Q: The target is urease accessory protein UreE, from Bacillaceae.

Target sequence: MIINEIKGNIRDEKDTLPHVERVYLRSDELVKRIQRVKTDHGKELGIKLSKPKDLVDGDILYRAHDNMIIVSVMEDEVIVIYPDSLEQMGEVAHMLGNRHLPAQFEGDEMIVQHDYLVIQLLTELNISHVIEKRKMKEAFKYIGHD

Starting binder: SNNESAVKIARQLLKELKKEKKPEKYEKELESFFEYVKETVKGDKKASKKIDKIIEAFKKYIEEYKKKKAKQ

This is the structural model for those sequences.
Amino acid sequence: MIINEIKGNIRDEKDTLPHVERVYLRSDELVKRIQRVKTDHGKELGIKLSKPKDLVDGDILYRAHDNMIIVSVMEDEVIVIYPDSLEQMGEVAHMLGNRHLPAQFEGDEMIVQHDYLVIQLLTELNISHVIEKRKMKEAFKYIGHD
Amino acid sequence: SNNESAVKIARQLLKELKKEKKPEKYEKELESFFEYVKETVKGDKKASKKIDKIIEAFKKYIEEYKKKKAKQ
């Protein structure tokens, strides 16, 4: 079975869902438009998207009357950063920009992938942060490179 | 969306800057943050337009503050 397009996202579904099979992907696999994957029921699929769009958690790969196959993103270890001043916001942005480290912004949170040197710098700068496992909806996008 | 959240934070930081007695103290820090956000939302035309307007407002505010200070 080859998937050429995304049929929607489960977050936009209002009705009772049919049986749902899941393709578990790491967050760094969401950018792969061409890949061979396996569902949690052992079904093999090819993904070959014609459009340059990243996969997103909950994306519908296949929809039939009695069955649906979705993308389910596995948890990543992340650093959630809580700058509490104009100065700290600038320090964090300078650090991340210099290292070409992408961040995601969710609500009032800045979120980066786990990185020991980032933790060390945040601690030295006395900038509040927590390390947790989180299911990221989108891939971290590389800054300064296509 | 992540891009909407990034722009919202940038807008809030500009608001906070306008409450500061000496906003020029934070000029380099906020410039760094706004440029980081601009790179983050680069592929999103709507978010890019919004961040560009925030950067323009930021630069105008700092420039006007410096002019007033120079007259004193």

A: All structures and binding outcomes here are computed, not measured.

Q: The first step makes A6D and E20R in the binder, where A6 rests on target F105 and E20 on target L86. Is this a predicted downgrade?

A: Yes, a large one, with no reliable binding pose. Placing a charge against an aromatic ring may be costly, though either substitution could be responsible. The start remains the running best.

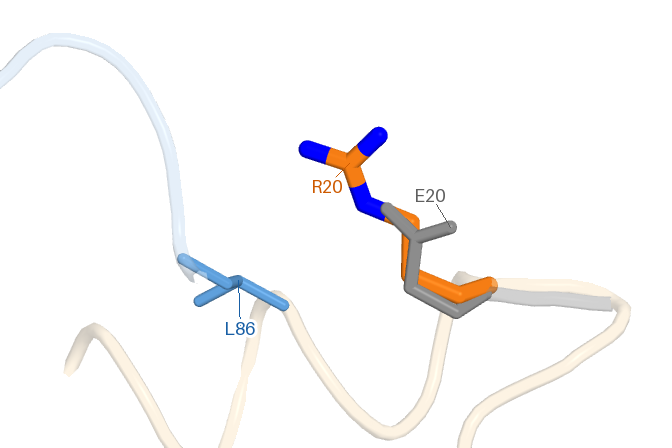
E20R overlaid on the earlier pose near target L86, with the old side chain gray, the new one orange and the target blue. These views use one predicted model apiece and draw its polar contacts as dashes; the description keeps to bonds found in a majority of the models.

Q: Binder Y26 touches target L86 and E87, while Y36 nestles among target A93, L96, G97 and F105 and hydrogen-bonds to the L101 and A103 backbone. Do Y26L and Y36G hurt predicted binding?

A: Yes, badly, and no dependable pose emerges. Glycine can supply neither the ring's packing nor its hydroxyl, which probably contributes.

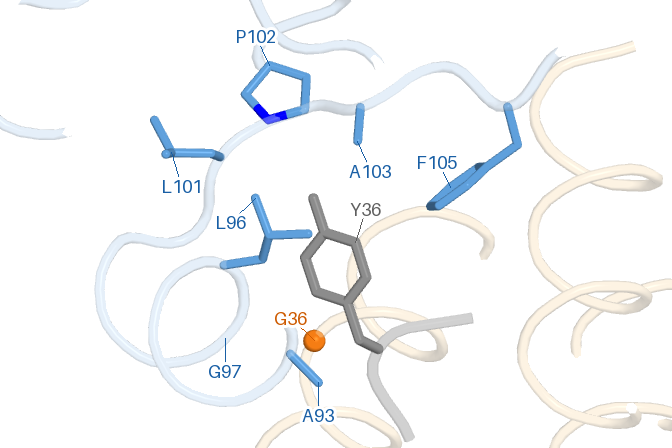
Y36G amid target A93, L96, L101, A103 and F105.

Q: True or false: replacing the same tyrosines through Y26L and Y36S changes modelled binding very little.

A: False; it deteriorates sharply, again without a clear pose. Serine's hydroxyl likely cannot reach as far as tyrosine's, though Y26L could contribute both times.

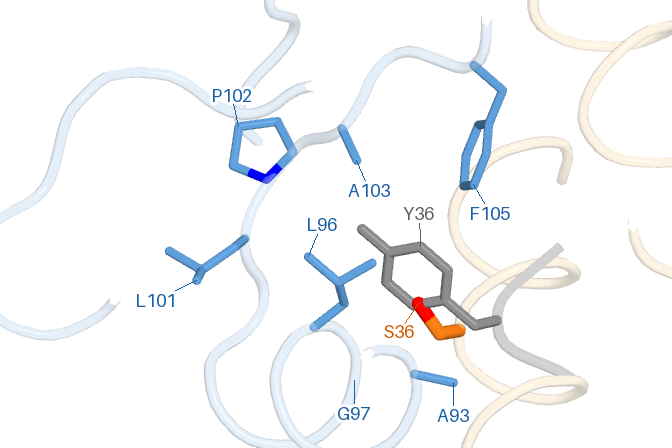
Y36S amid target A93, L96, L101, A103 and F105.

Q: Binder A6 meets target F105, and E16 grazes target L86. What is expected of A6M with E16Q?

A: Decline. It is steep, and the binder's placement is uncertain. Methionine may be too long for the space beside target F105.

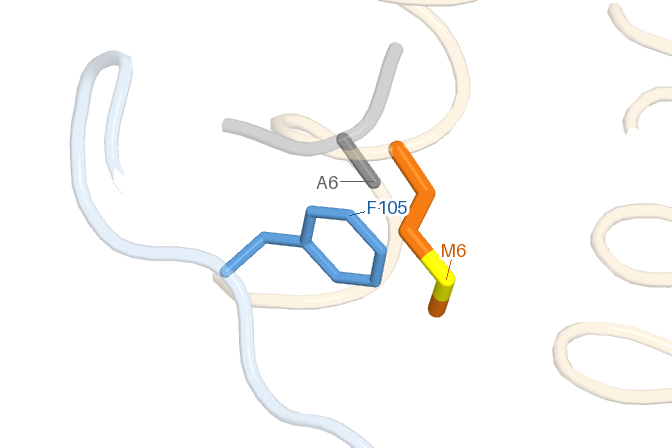
A6M beside target F105.

Q: Binder I9 contacts target F105 and D108, and F33 lies against target M89, A93, F105 and M110. Do I9T and F33K impair computed binding?

A: Yes, severely, leaving no trustworthy pose. Both add polarity against a largely nonpolar surface, and burying lysine's charge is probably expensive.

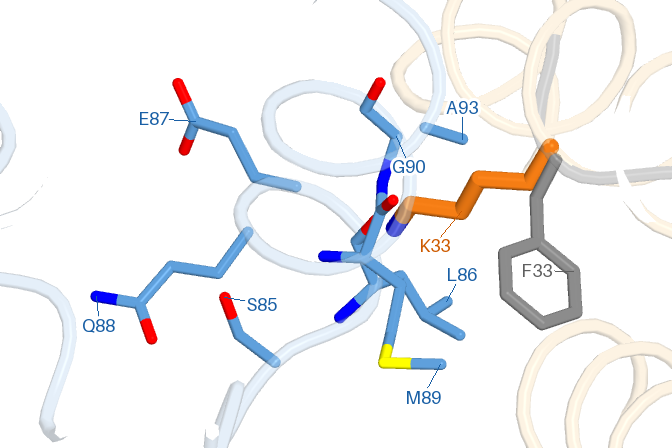
F33K overlaid on the earlier pose near target M89, G90 and A93.

Q: Binder K28 has no lasting target contact, and L30 leans on target L86. Should K28F with L30V be considered a downgrade?

A: No, a predicted upgrade, and both enter the running best. F28 reaches target H94, while V30 only skims L86. The new aromatic contact may help, but the two effects are not separated.

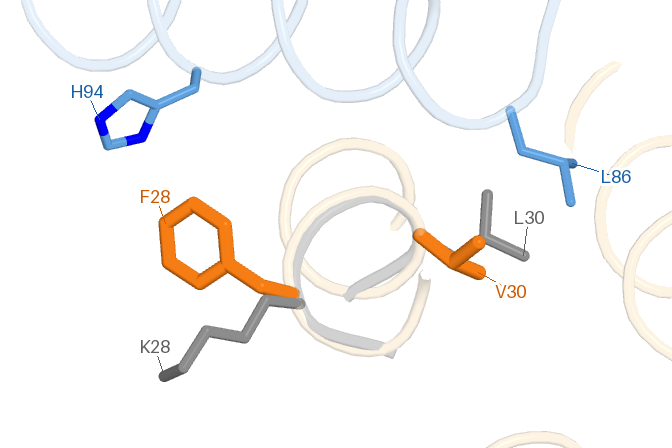
L30V and K28F with target L86 and H94.

Q: Binder S1 brushes target F105, and L17 rests on target L86. Do S1E and L17K hurt predicted binding?

A: Yes, greatly, and no convincing pose remains. Lysine may disrupt the nonpolar packing around target L86.

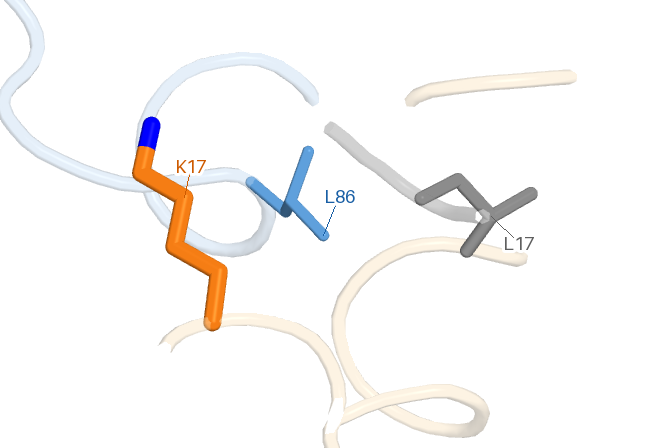
L17K overlaid on the earlier pose near target L86.

Q: Binder F33 and Y36 both touch target A93, F105 and M110. True or false: F33L with Y36L changes modelled binding very little.

A: False; it falls sharply. Both leucines still touch target A93, but neither reaches M110, and the tyrosine's hydrogen bonds vanish. Nonpolar character alone seems insufficient here.

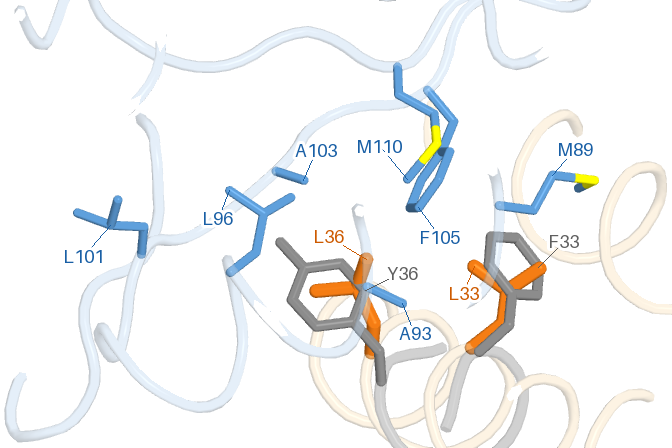
Y36L and F33L with target M89, A93, L96, F105 and M110.

Q: Y36W replaces that hydrogen-bonding tyrosine, and E39S a glutamate grazing target I143 and G144. What is the predicted consequence?

A: Decline. W36 sits against target A93, L96, A103 and F105, and S39 brushes I143. The larger ring makes neither backbone hydrogen bond, a plausible cause.

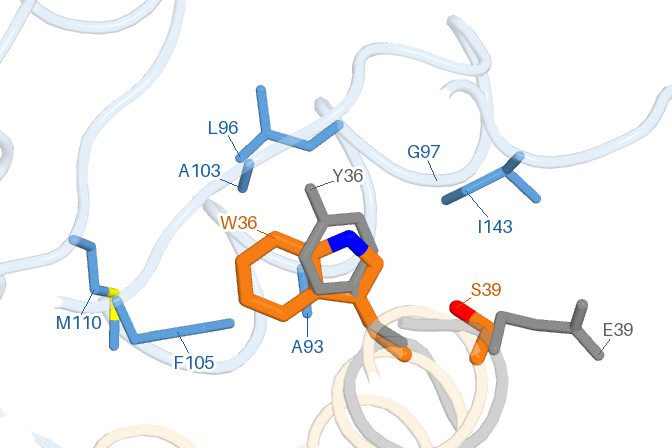
Y36W and E39S with target A93, L96, A103, F105 and I143.

Q: Do E16F and Y36F impair computed binding? Binder E16 skims target L86, and Y36 bonds to target L101 and A103.

A: Yes, severely. F16 settles against target L86 and F36 keeps much of the tyrosine's packing, so the missing hydroxyl is a likely culprit.

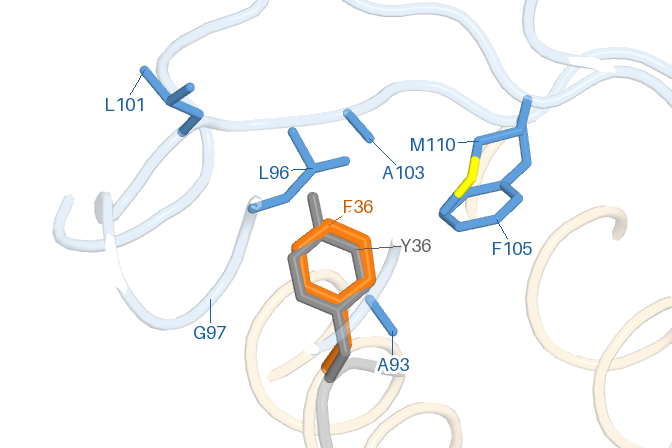
Y36F with target A93, L96, L101, A103 and F105.

Q: Binder A6 and F33 both contact target F105. Is A6D with F33L a predicted downgrade from the running best?

A: Yes. The binder adopts another pose, with D6 on target M1 and I2, and L33 on target I2, I34, G46 and K48. Added charge and a lost ring may make the original site less attractive.

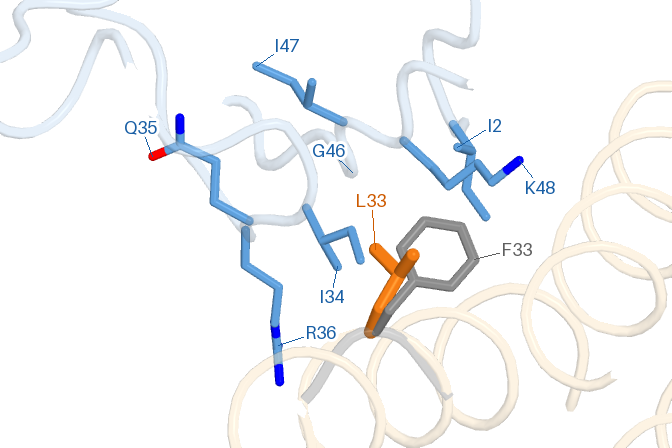
F33L near target I2, I34, G46 and K48, with the old binder overlaid on the new pose.

Q: Binder S1 brushes target F105, while S5 touches target F105 and E106 and bonds to the G107 backbone. Do S1Y and S5Y hurt modelled binding?

A: Yes, badly. Y1 grazes target R11 and E138, and Y5 keeps the serine's neighbors but loses its hydrogen bond. This end of the helix may accommodate bulky rings poorly.

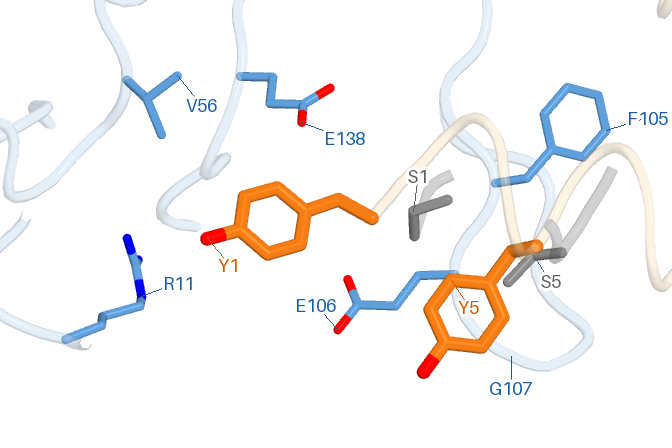
S5Y and S1Y with target R11, F105, E106, G107 and E138.

Q: Binder F28 rests on target H94, and Y36 bonds to the target backbone. True or false: F28Y with Y36F changes predicted binding very little.

A: False; it deteriorates greatly. Y28 retains target H94, and F36 packs much as before without the hydrogen bonds. A second loss involving Y36F strengthens the case for that hydroxyl.

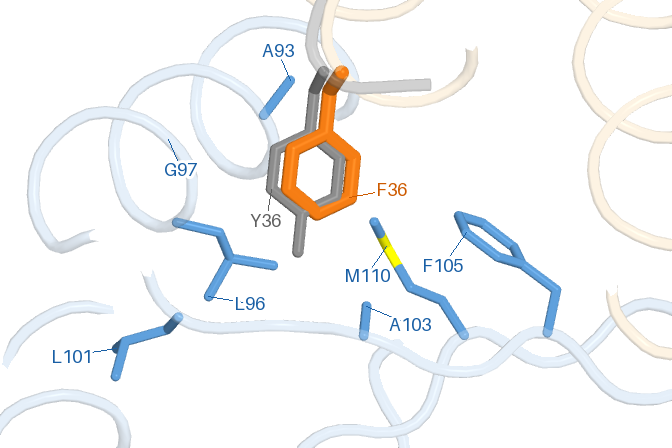
Y36F with target G97, L101, A103, F105 and M110.

Q: Binder N2 hydrogen-bonds to target Q104, and both it and binder T40 touch target F105. Give a verdict on the expected effect of N2V with T40D.

A: Decline. The drop is large, with no reliable pose. Valine's side chain cannot hydrogen-bond, and aspartate brings charge toward target F105; either could matter.

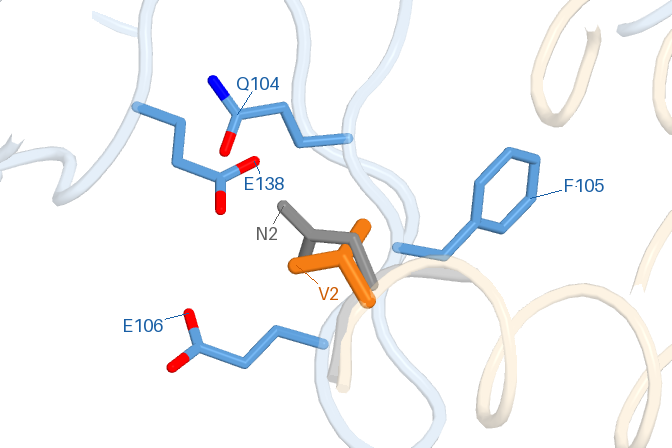
N2V overlaid on the earlier pose near target Q104, F105, E106 and E138.

Q: Binder S5 bonds to target G107, and E16 lightly touches target L86. Do S5N and E16K impair computed binding?

A: No, they improve it, and both join the running best. N5 bonds to the target F105 backbone, and K16 lies against target L86. Binder N2 trades its bond to target Q104 for bonds to F105 and E138. The rearranged bonds, the lysine's packing or both may explain the gain.

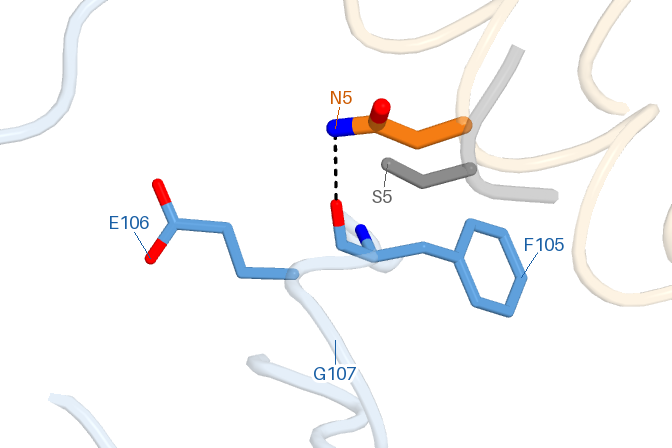
S5N with target F105, E106 and G107.

Q: Binder L17 now only grazes target L86, and F33 contacts target M89, A93, F105 and M110. Is L17S with F33W a predicted downgrade?

A: Yes. S17 makes no lasting contact, and W33 gains target V92, but it and binder Y36 both lose target F105. Tryptophan's bulk may disturb their shared fit.

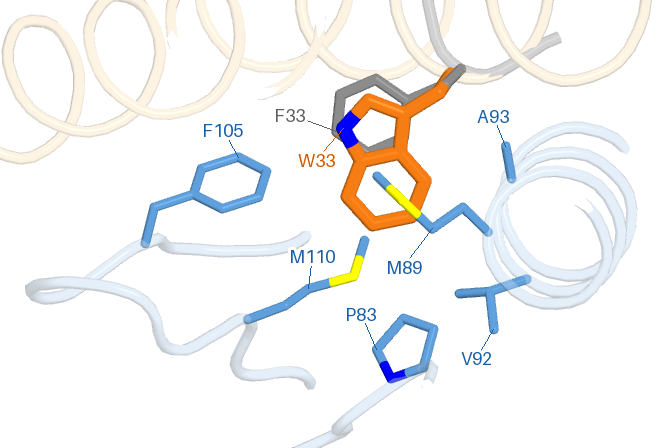
F33W with target M89, V92, A93, F105 and M110.

Q: Binder N2 bonds to target F105 and E138, and F28 touches target H94. Do N2S and F28K hurt modelled binding?

A: No, it is essentially unchanged, and the running best stays. S2 keeps both bonds, while K28 loses target H94. That contact therefore looks dispensable, unless serine offsets its loss.

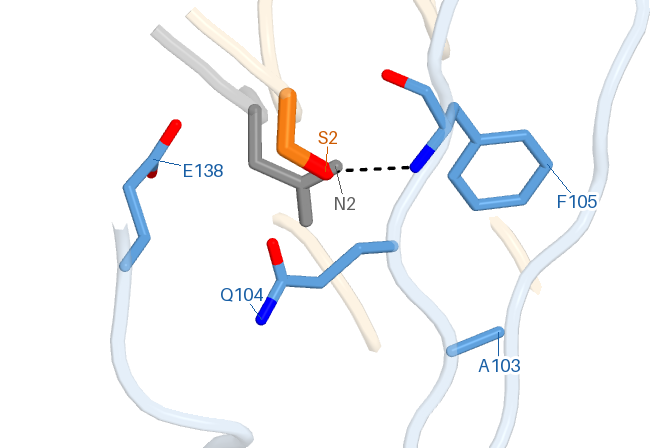
N2S with target A103, Q104, F105 and E138.

Q: Binder A6 meets target F105, and S32 skims target G90, A93 and H94. True or false: A6V with S32N changes predicted binding very little.

A: True, so neither is kept. V6 stays on target F105, suggesting a small nonpolar group fits. N32 gains packing with target H94 without evident benefit.

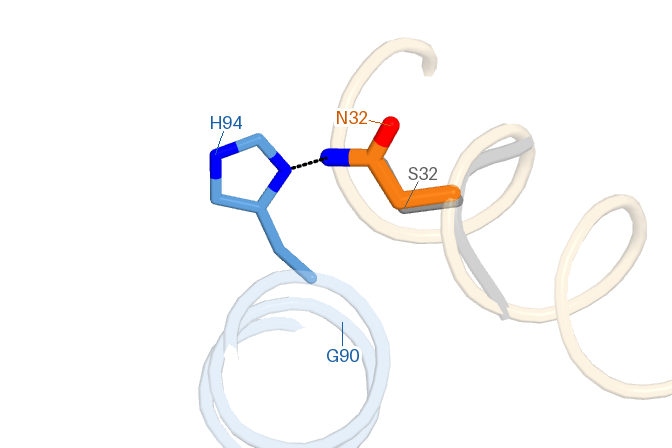
S32N with target G90 and H94.

Q: Which design is best overall?

A: The one carrying S5N, E16K, K28F and L30V, predicted to bind far better than the start: SNNENAVKIARQLLKKLKKEKKPEKYEFEVESFFEYVKETVKGDKKASKKIDKIIEAFKKYIEEYKKKKAKQ

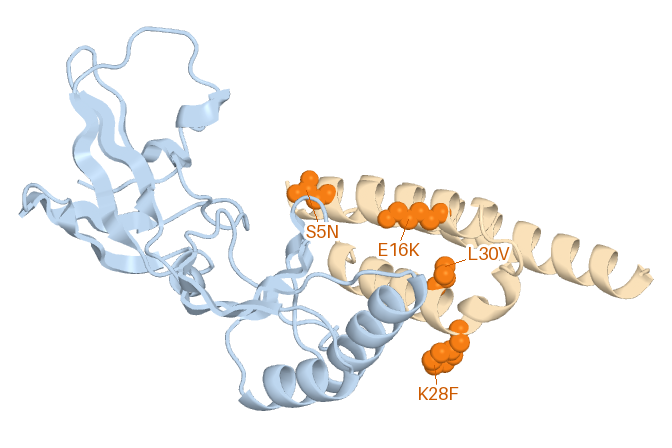
The final complex, with the target pale blue, the binder pale orange and side chains that differ from the start as orange spheres.

Q: What does this target want from a binder?

A: Substitutions came in pairs, so individual preferences are inferred. On the binder's second helix, the predictions favor F33 against target M89, A93, F105 and M110, and Y36 with its hydroxyl reaching the target backbone at L101 and A103. On the first, they favor asparagine or serine at 2 and asparagine at 5, bonding to the target F105 backbone, with alanine or valine at 6 and nonpolar I9 against that residue. Binder L13, K16 and Y26 surround target L86, while contact with target H94 appears optional.

They disfavor replacing binder F33 or Y36, even with other aromatics, adding bulky side chains at 1, 5 or 6, and introducing charge at 6, 17, 33 or 40.